Scientist: The target is a nucleotidyltransferase domain-containing protein from Nitrososphaerota: MSEEPSIRSRRIAEKLVENLLKVFGENLVSVALFGSAARGEAREDSDIDLLIVIEGLPKDRFERYELFREAEERLGDEAFRISPILKTPEEASRITPLYLDLVEDSIILYDKGGFMRGILERLRKRLKELGAKRVRSGKCWYWILKPDLKFGEVIEIE

The starting minibinder has 66 residues: SWRVTNLAEMEKKILEVYKELKKNPKADKLPNSEIAELIDEILVKKKISLIVFSHEDVKKIVKKNQ

Structure prediction before any mutation:
Amino acid sequence: MSEEPSIRSRRIAEKLVENLLKVFGENLVSVALFGSAARGEAREDSDIDLLIVIEGLPKDRFERYELFREAEERLGDEAFRISPILKTPEEASRITPLYLDLVEDSIILYDKGGFMRGILERLRKRLKELGAKRVRSGKCWYWILKPDLKFGEVIEIE
Amino acid sequence: SWRVTNLAEMEKKILEVYKELKKNPKADKLPNSEIAELIDEILVKKKISLIVFSHEDVKKIVKKNQ
């Protein structure tokens, strides 16, 4: 029997975590699965979307991807759908729209010291305080972070 | 300071940033997830909007315009 695509994606991601630990050791900080696989909605051709936090990555985004390939290659044939976002811990502490998706739909596969869990819990509380709303427009989703924001008011989210 | 804009203006901002990223010839070697996140990091740094596309929708916009 064929394996359900979201279950297969999670299994591949879990294997990747083990490879990342072999390649990066104590520098591996967190791995979170998101997107369709995390929601249980993956298809055979869906990407395996991962946020991967590693201490000591080069600042050059293209160079860090080459370092990541060693862990990916250890998967062999199963690697072709991996779609990583690679961040240092400092970069991962800066909130982007990605984190709004993660708050809703992520599965944390590895989390040294609760690093990512802490960020997402703090964000979740902040979104509640702001009255943030997720709104649909046609086939896309967006967020209104503070519906009652007055002109000139500035919001920061850590 | 920045204010909430409509979705059409937000998509335009995304595409402007994407066009700048493509000037680096190595950009073609990054997965669309990395490109989408780089776009969002730049936009957040500029404090452009309180209305944001989801990461997946930014990724779709990038893919449509490759």

Where does it sit?

Colleague: Its third helix lies against target Arg61, Ile85 and Lys87, its strand pairs with target Trp143, and its fourth helix reaches target Phe34, Asp47 and Asp49. All structures and changes in binding here are predictions, not measurements.

Scientist: Each trial is compared with the baseline, the best design so far. What about A27V? Binder Ala27, in helix 2, grazes target Phe62.

Colleague: It ranks about the same, so alanine stays. Valine finds no lasting contact, so its extra bulk probably goes unused.

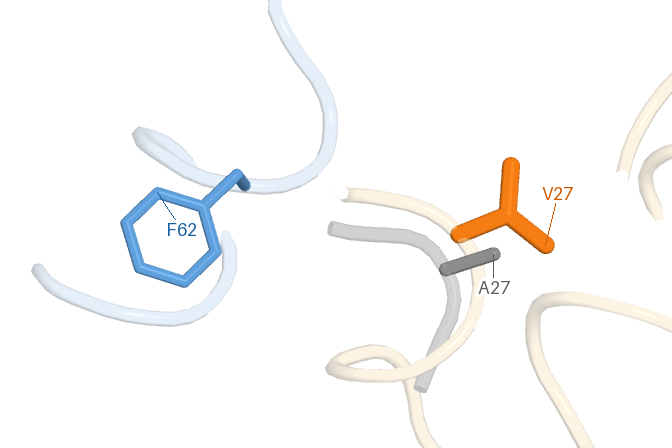
A27V beside target Phe62, with the old side chain gray, the new one orange and target residues blue. Only one of the repeated predictions is pictured each time, with dashes for its possible hydrogen bonds; the text goes by what most predictions agree on, which may be fewer bonds.

Scientist: And R3E? Binder Arg3, in helix 1, rests against target Phe151.

Colleague: No real change is predicted, and arginine stays. Glutamate loses the contact, suggesting that it contributes little.

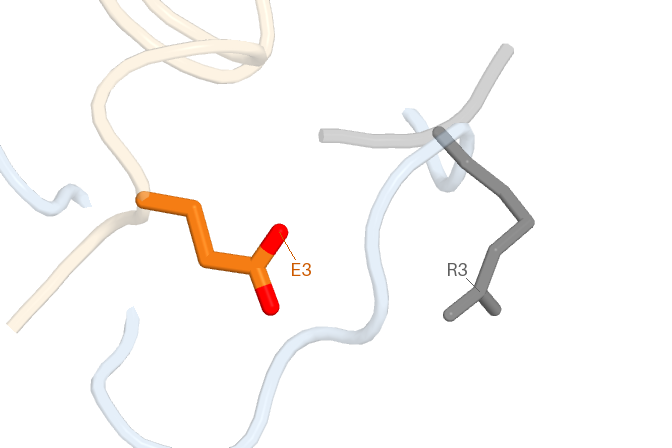
R3E, with the old binder laid onto the new pose.

Scientist: In helix 3, binder Ser33 touches target Ile85 and hydrogen-bonds to Ser83 and the Pro84 backbone. What does S33M do?

Colleague: It is expected to hurt and is dropped. Methionine packs against target Phe34, Asp49 and Ile85, which apparently cannot repay the lost hydrogen bonds.

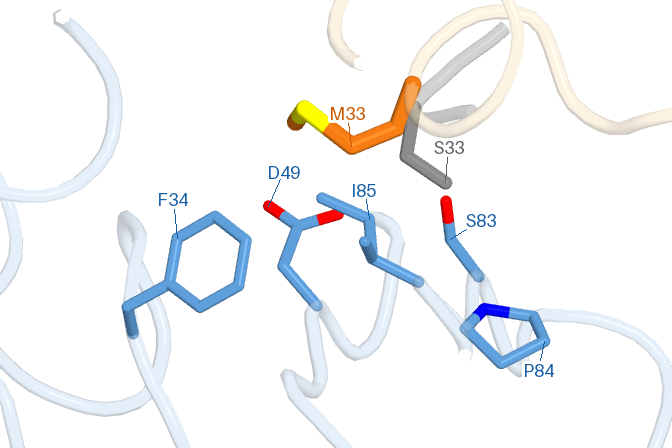
S33M with target Phe34, Asp49, Ser83, Pro84 and Ile85.

Scientist: K59H replaces a helix 4 lysine that forms salt bridges with target Asp47 and Asp49. How does it fare?

Colleague: It ranks worse, so lysine stays. Histidine, shorter and mostly neutral, hardly reaches those carboxylates. That probably explains the result, although binder Lys63 picks up a bridge to target Asp47.

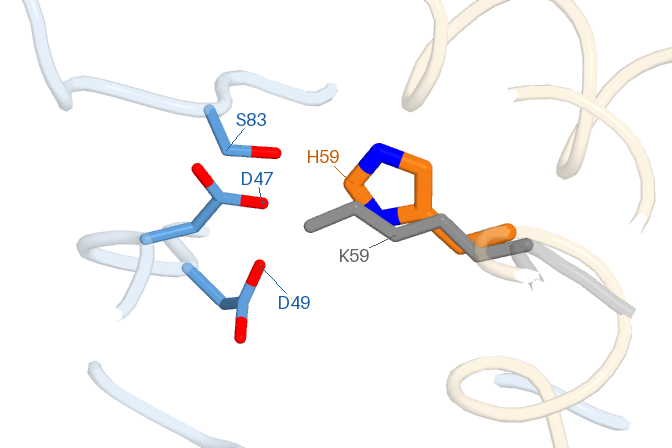
K59H with target Asp47, Asp49 and Ser83.

Scientist: What about L38F, where the helix 3 leucine leans on target Arg61?

Colleague: The designs are about level by the score, and leucine stays. Phenylalanine meets the same arginine, seemingly adding nothing.

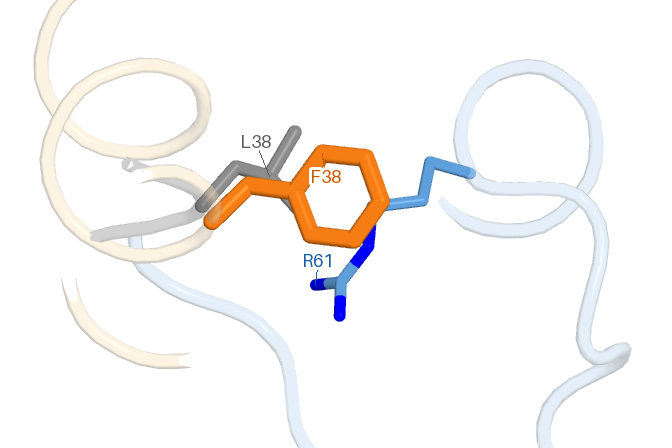
L38F beside target Arg61.

Scientist: P31Y and L38M come together. Binder Pro31, in a loop, touches target Tyr65, while binder Leu38 touches target Arg61.

Colleague: The pair is predicted to boost binding and enters the baseline. Tyrosine packs against target Phe68 and Pro84 and hydrogen-bonds to Glu72, while flexible methionine spans target Arg61 and Phe62. Either gain could be responsible.

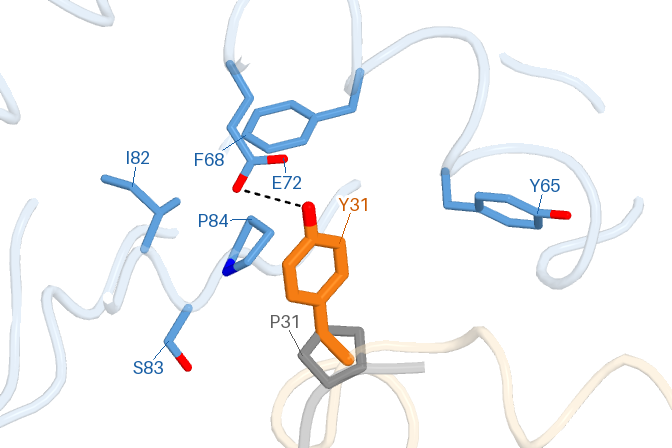
P31Y with target Tyr65, Phe68, Glu72 and Pro84.

Scientist: And E37Y? In helix 3, binder Glu37 bridges to target Lys87, hydrogen-bonds to Thr96 and lies against Ile85 and Leu98.

Colleague: It ranks far worse and is discarded. Tyrosine hydrogen-bonds to target Lys87 but loses the salt bridge and the Thr96 bond, and binder Glu41 also loses its bridge to that lysine. Negative charge likely matters here.

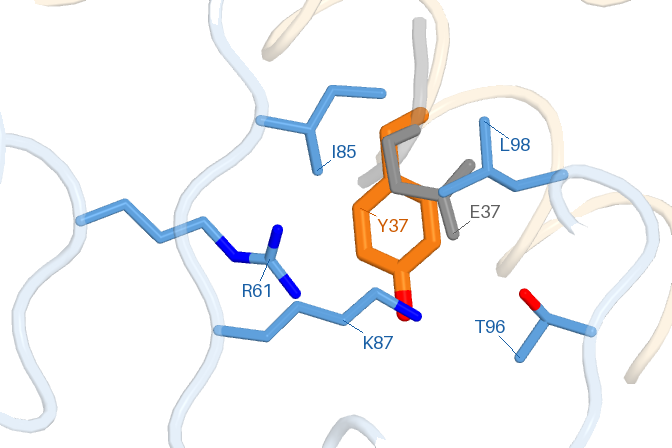
E37Y with target Arg61, Ile85, Lys87, Thr96 and Leu98.

Scientist: L50G removes a loop side chain that contacts target Leu149 and Ile155. What follows?

Colleague: It is superior by the score and is carried forward. Glycine only skims target Trp143, Leu145 and Leu149, so the contacts don't explain the gain. Perhaps backbone freedom helps just before the strand.

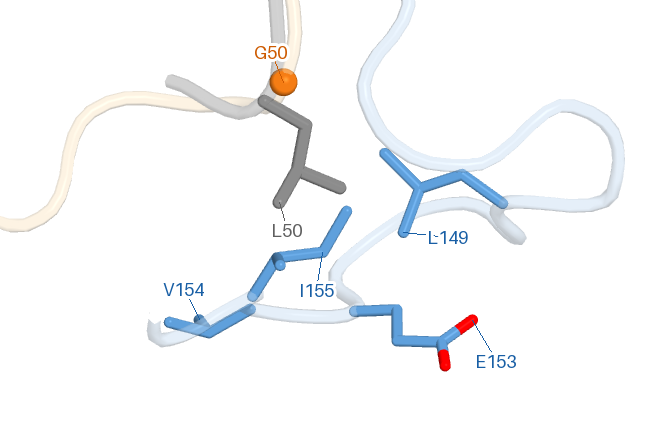
L50G with target Leu149, Glu153, Val154 and Ile155.

Scientist: What about L30I with M38F? Binder Leu30, in a loop, touches target Phe62, and binder Met38 touches target Arg61 and Phe62.

Colleague: Together they are expected to hurt greatly, and neither is kept. Isoleucine has no stable contact, and phenylalanine only brushes target Arg61. Lost packing on Phe62 is a plausible cause, but the replacements' shares are unknown.

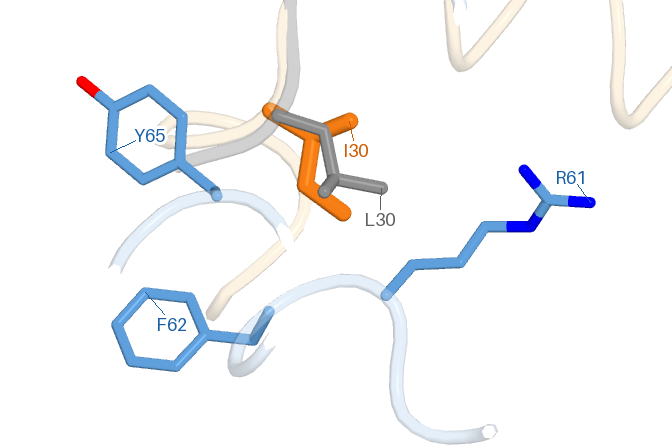
L30I with target Arg61, Phe62 and Tyr65.

Scientist: Binder Ser54, in a loop, shares a backbone hydrogen bond with target Trp141. How does S54N do?

Colleague: It is inferior by the score, so serine stays. Asparagine rests against the tryptophan without that bond, perhaps because it shifts the backbone.

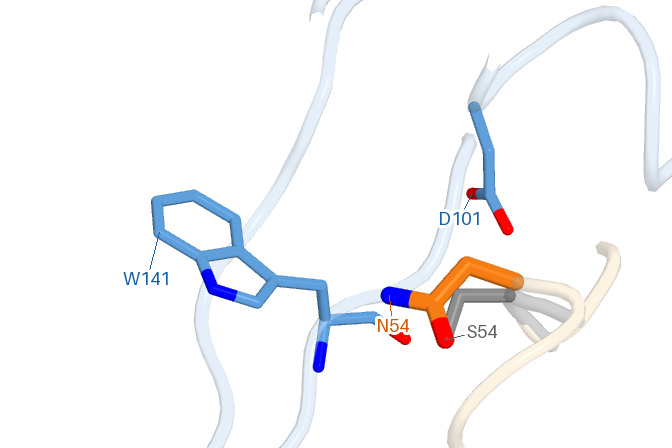
S54N with target Asp101 and Trp141.

Scientist: And E34K? Binder Glu34, in helix 3, pairs with target Arg61 and hydrogen-bonds to the Leu86 backbone.

Colleague: It is predicted to diminish binding sharply and is dropped. Lysine loses both the salt bridge and the hydrogen bond, and puts positive charge beside the arginine, probably adding repulsion.

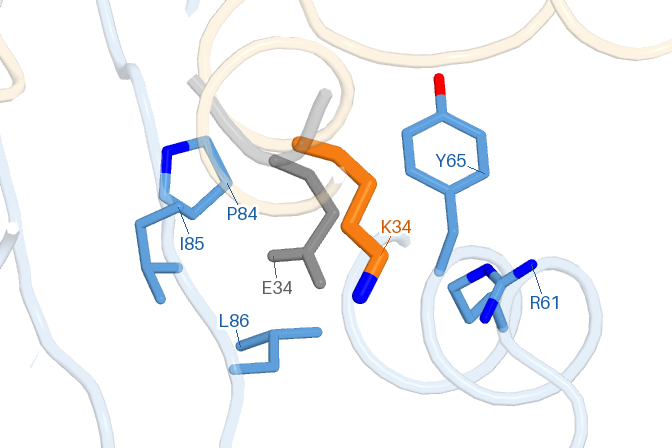
E34K with target Arg61, Tyr65 and Leu86.

Scientist: In helix 4, binder His55 nestles against target Phe34, Ile85 and Leu98, with a backbone hydrogen bond to Asp101. What about H55S?

Colleague: That ranks worse, and histidine stays. Serine keeps the bond and target Leu98, but seems too small to cover the other two hydrophobic residues.

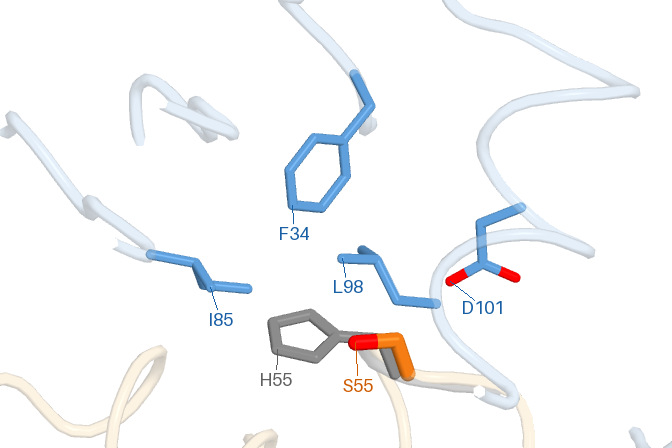
H55S with target Phe34, Ile85, Leu98 and Asp101.

Scientist: E41P replaces the helix 3 glutamate bridging target Arg61 and Lys87. What is predicted?

Colleague: It is far inferior by the score and is not kept. Proline merely grazes target Thr96 and Pro97. Both salt bridges vanish, and proline may also distort the helix.

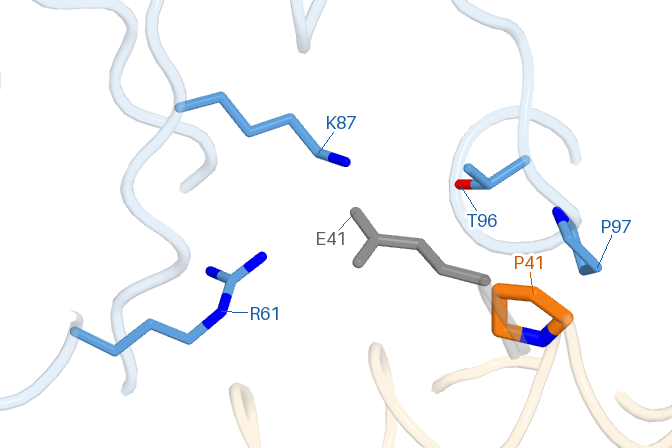
E41P with target Arg61, Lys87, Thr96 and Pro97.

Scientist: What about S33V, at the serine that hydrogen-bonds to target Ser83 and Pro84?

Colleague: It ranks much worse, so serine remains. Valine contacts target Phe34, Ser83 and Ile85 but, like methionine, has no hydroxyl. Both trials suggest that this position needs its hydrogen bonds.

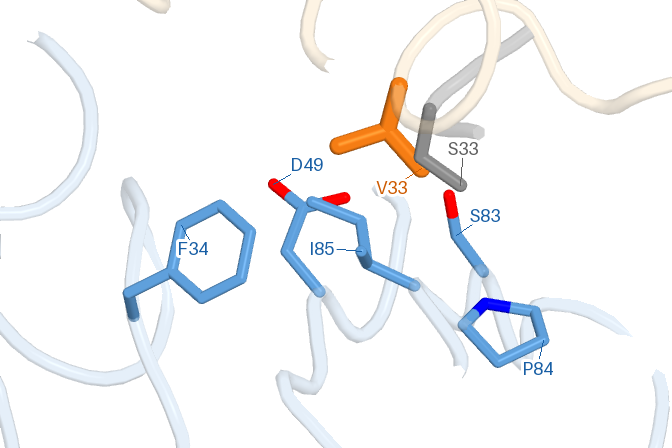
S33V with target Phe34, Ser83, Pro84 and Ile85.

Scientist: N24L comes with E37H. The loop asparagine touches target Phe62, and the glutamate holds target Lys87 and Thr96.

Colleague: The pair is expected to hurt considerably and is discarded. Leucine makes no steady contact, while histidine hydrogen-bonds to target Lys87 without a salt bridge. This echoes E37Y, though the trial cannot separate the two replacements.

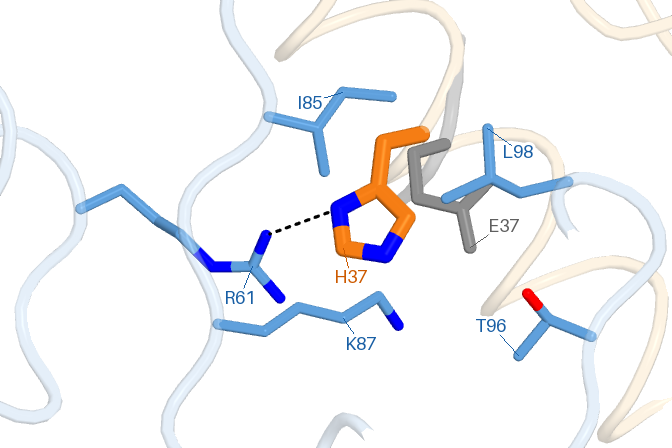
E37H with target Ile85, Lys87, Thr96 and Leu98.

Scientist: And E34D with F53W? Binder Glu34 engages target Arg61 and Leu86, while the strand's Phe53 lightly touches target Pro97 and Cys140 through Tyr142.

Colleague: They rank far worse, leaving the baseline unchanged. Aspartate keeps the bridge to target Arg61 but hydrogen-bonds to Tyr65 instead of the Leu86 backbone, and tryptophan remains marginal. Shorter reach or added bulk could be the cause.

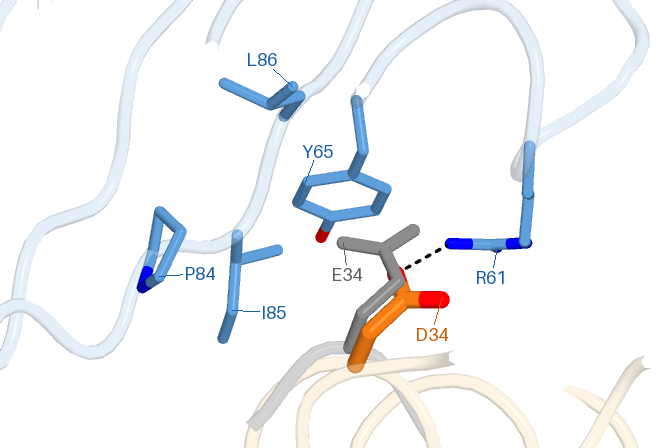
E34D with target Arg61, Tyr65 and Leu86.

Scientist: Binder Ile48, in a loop, has no consistent target contact. What does I48W do?

Colleague: It is predicted to boost binding and is kept. Tryptophan packs against target Ile95, Thr96, Pro97, Leu145, Ile155 and Ile157. Its broad ring probably covers a largely hydrophobic patch beyond isoleucine's reach, outweighing a lost bridge between binder Lys47 and target Glu156.

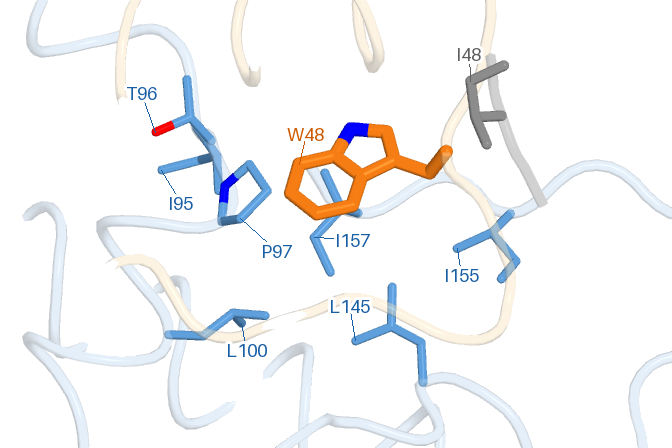
I48W with target Ile95, Pro97, Leu145, Ile155 and Ile157, the old binder laid onto the new pose.

Scientist: Which design is best overall?

Colleague: The one carrying P31Y, L38M, L50G and I48W. It ranks far better than the start, and its interface is confidently predicted. Its sequence is: SWRVTNLAEMEKKILEVYKELKKNPKADKLYNSEIAEMIDEILVKKKWSGIVFSHEDVKKIVKKNQ

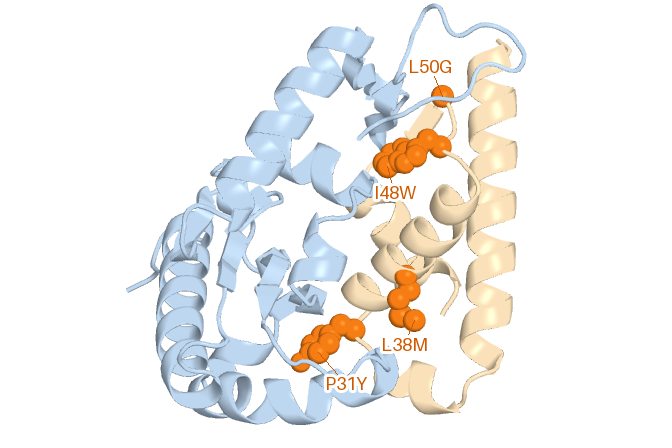
The final complex, with the target pale blue, the binder pale orange and side chains that differ from the start as orange spheres.

Scientist: So what does this target want from a binder?

Colleague: The predictions favor glutamates at binder positions 34, 37 and 41, facing target Arg61 and Lys87, and a lysine at 59 for target Asp47 and Asp49. They prefer serine at 33 for its hydroxyl, serine at 54 where the backbones pair, and a ring such as histidine at 55.

They also favor a large aromatic at binder position 48 and glycine over leucine at 50. Binder Tyr31 and Met38 are supported as a pair, with Leu30 alongside to cover target Phe62. The replacements tried at positions 3 and 27 make little difference.

By these predictions, the things to avoid are hydrophobic residues at binder position 33, positive charge at 34, proline at 41, and giving up the salt bridges at 37 or 59.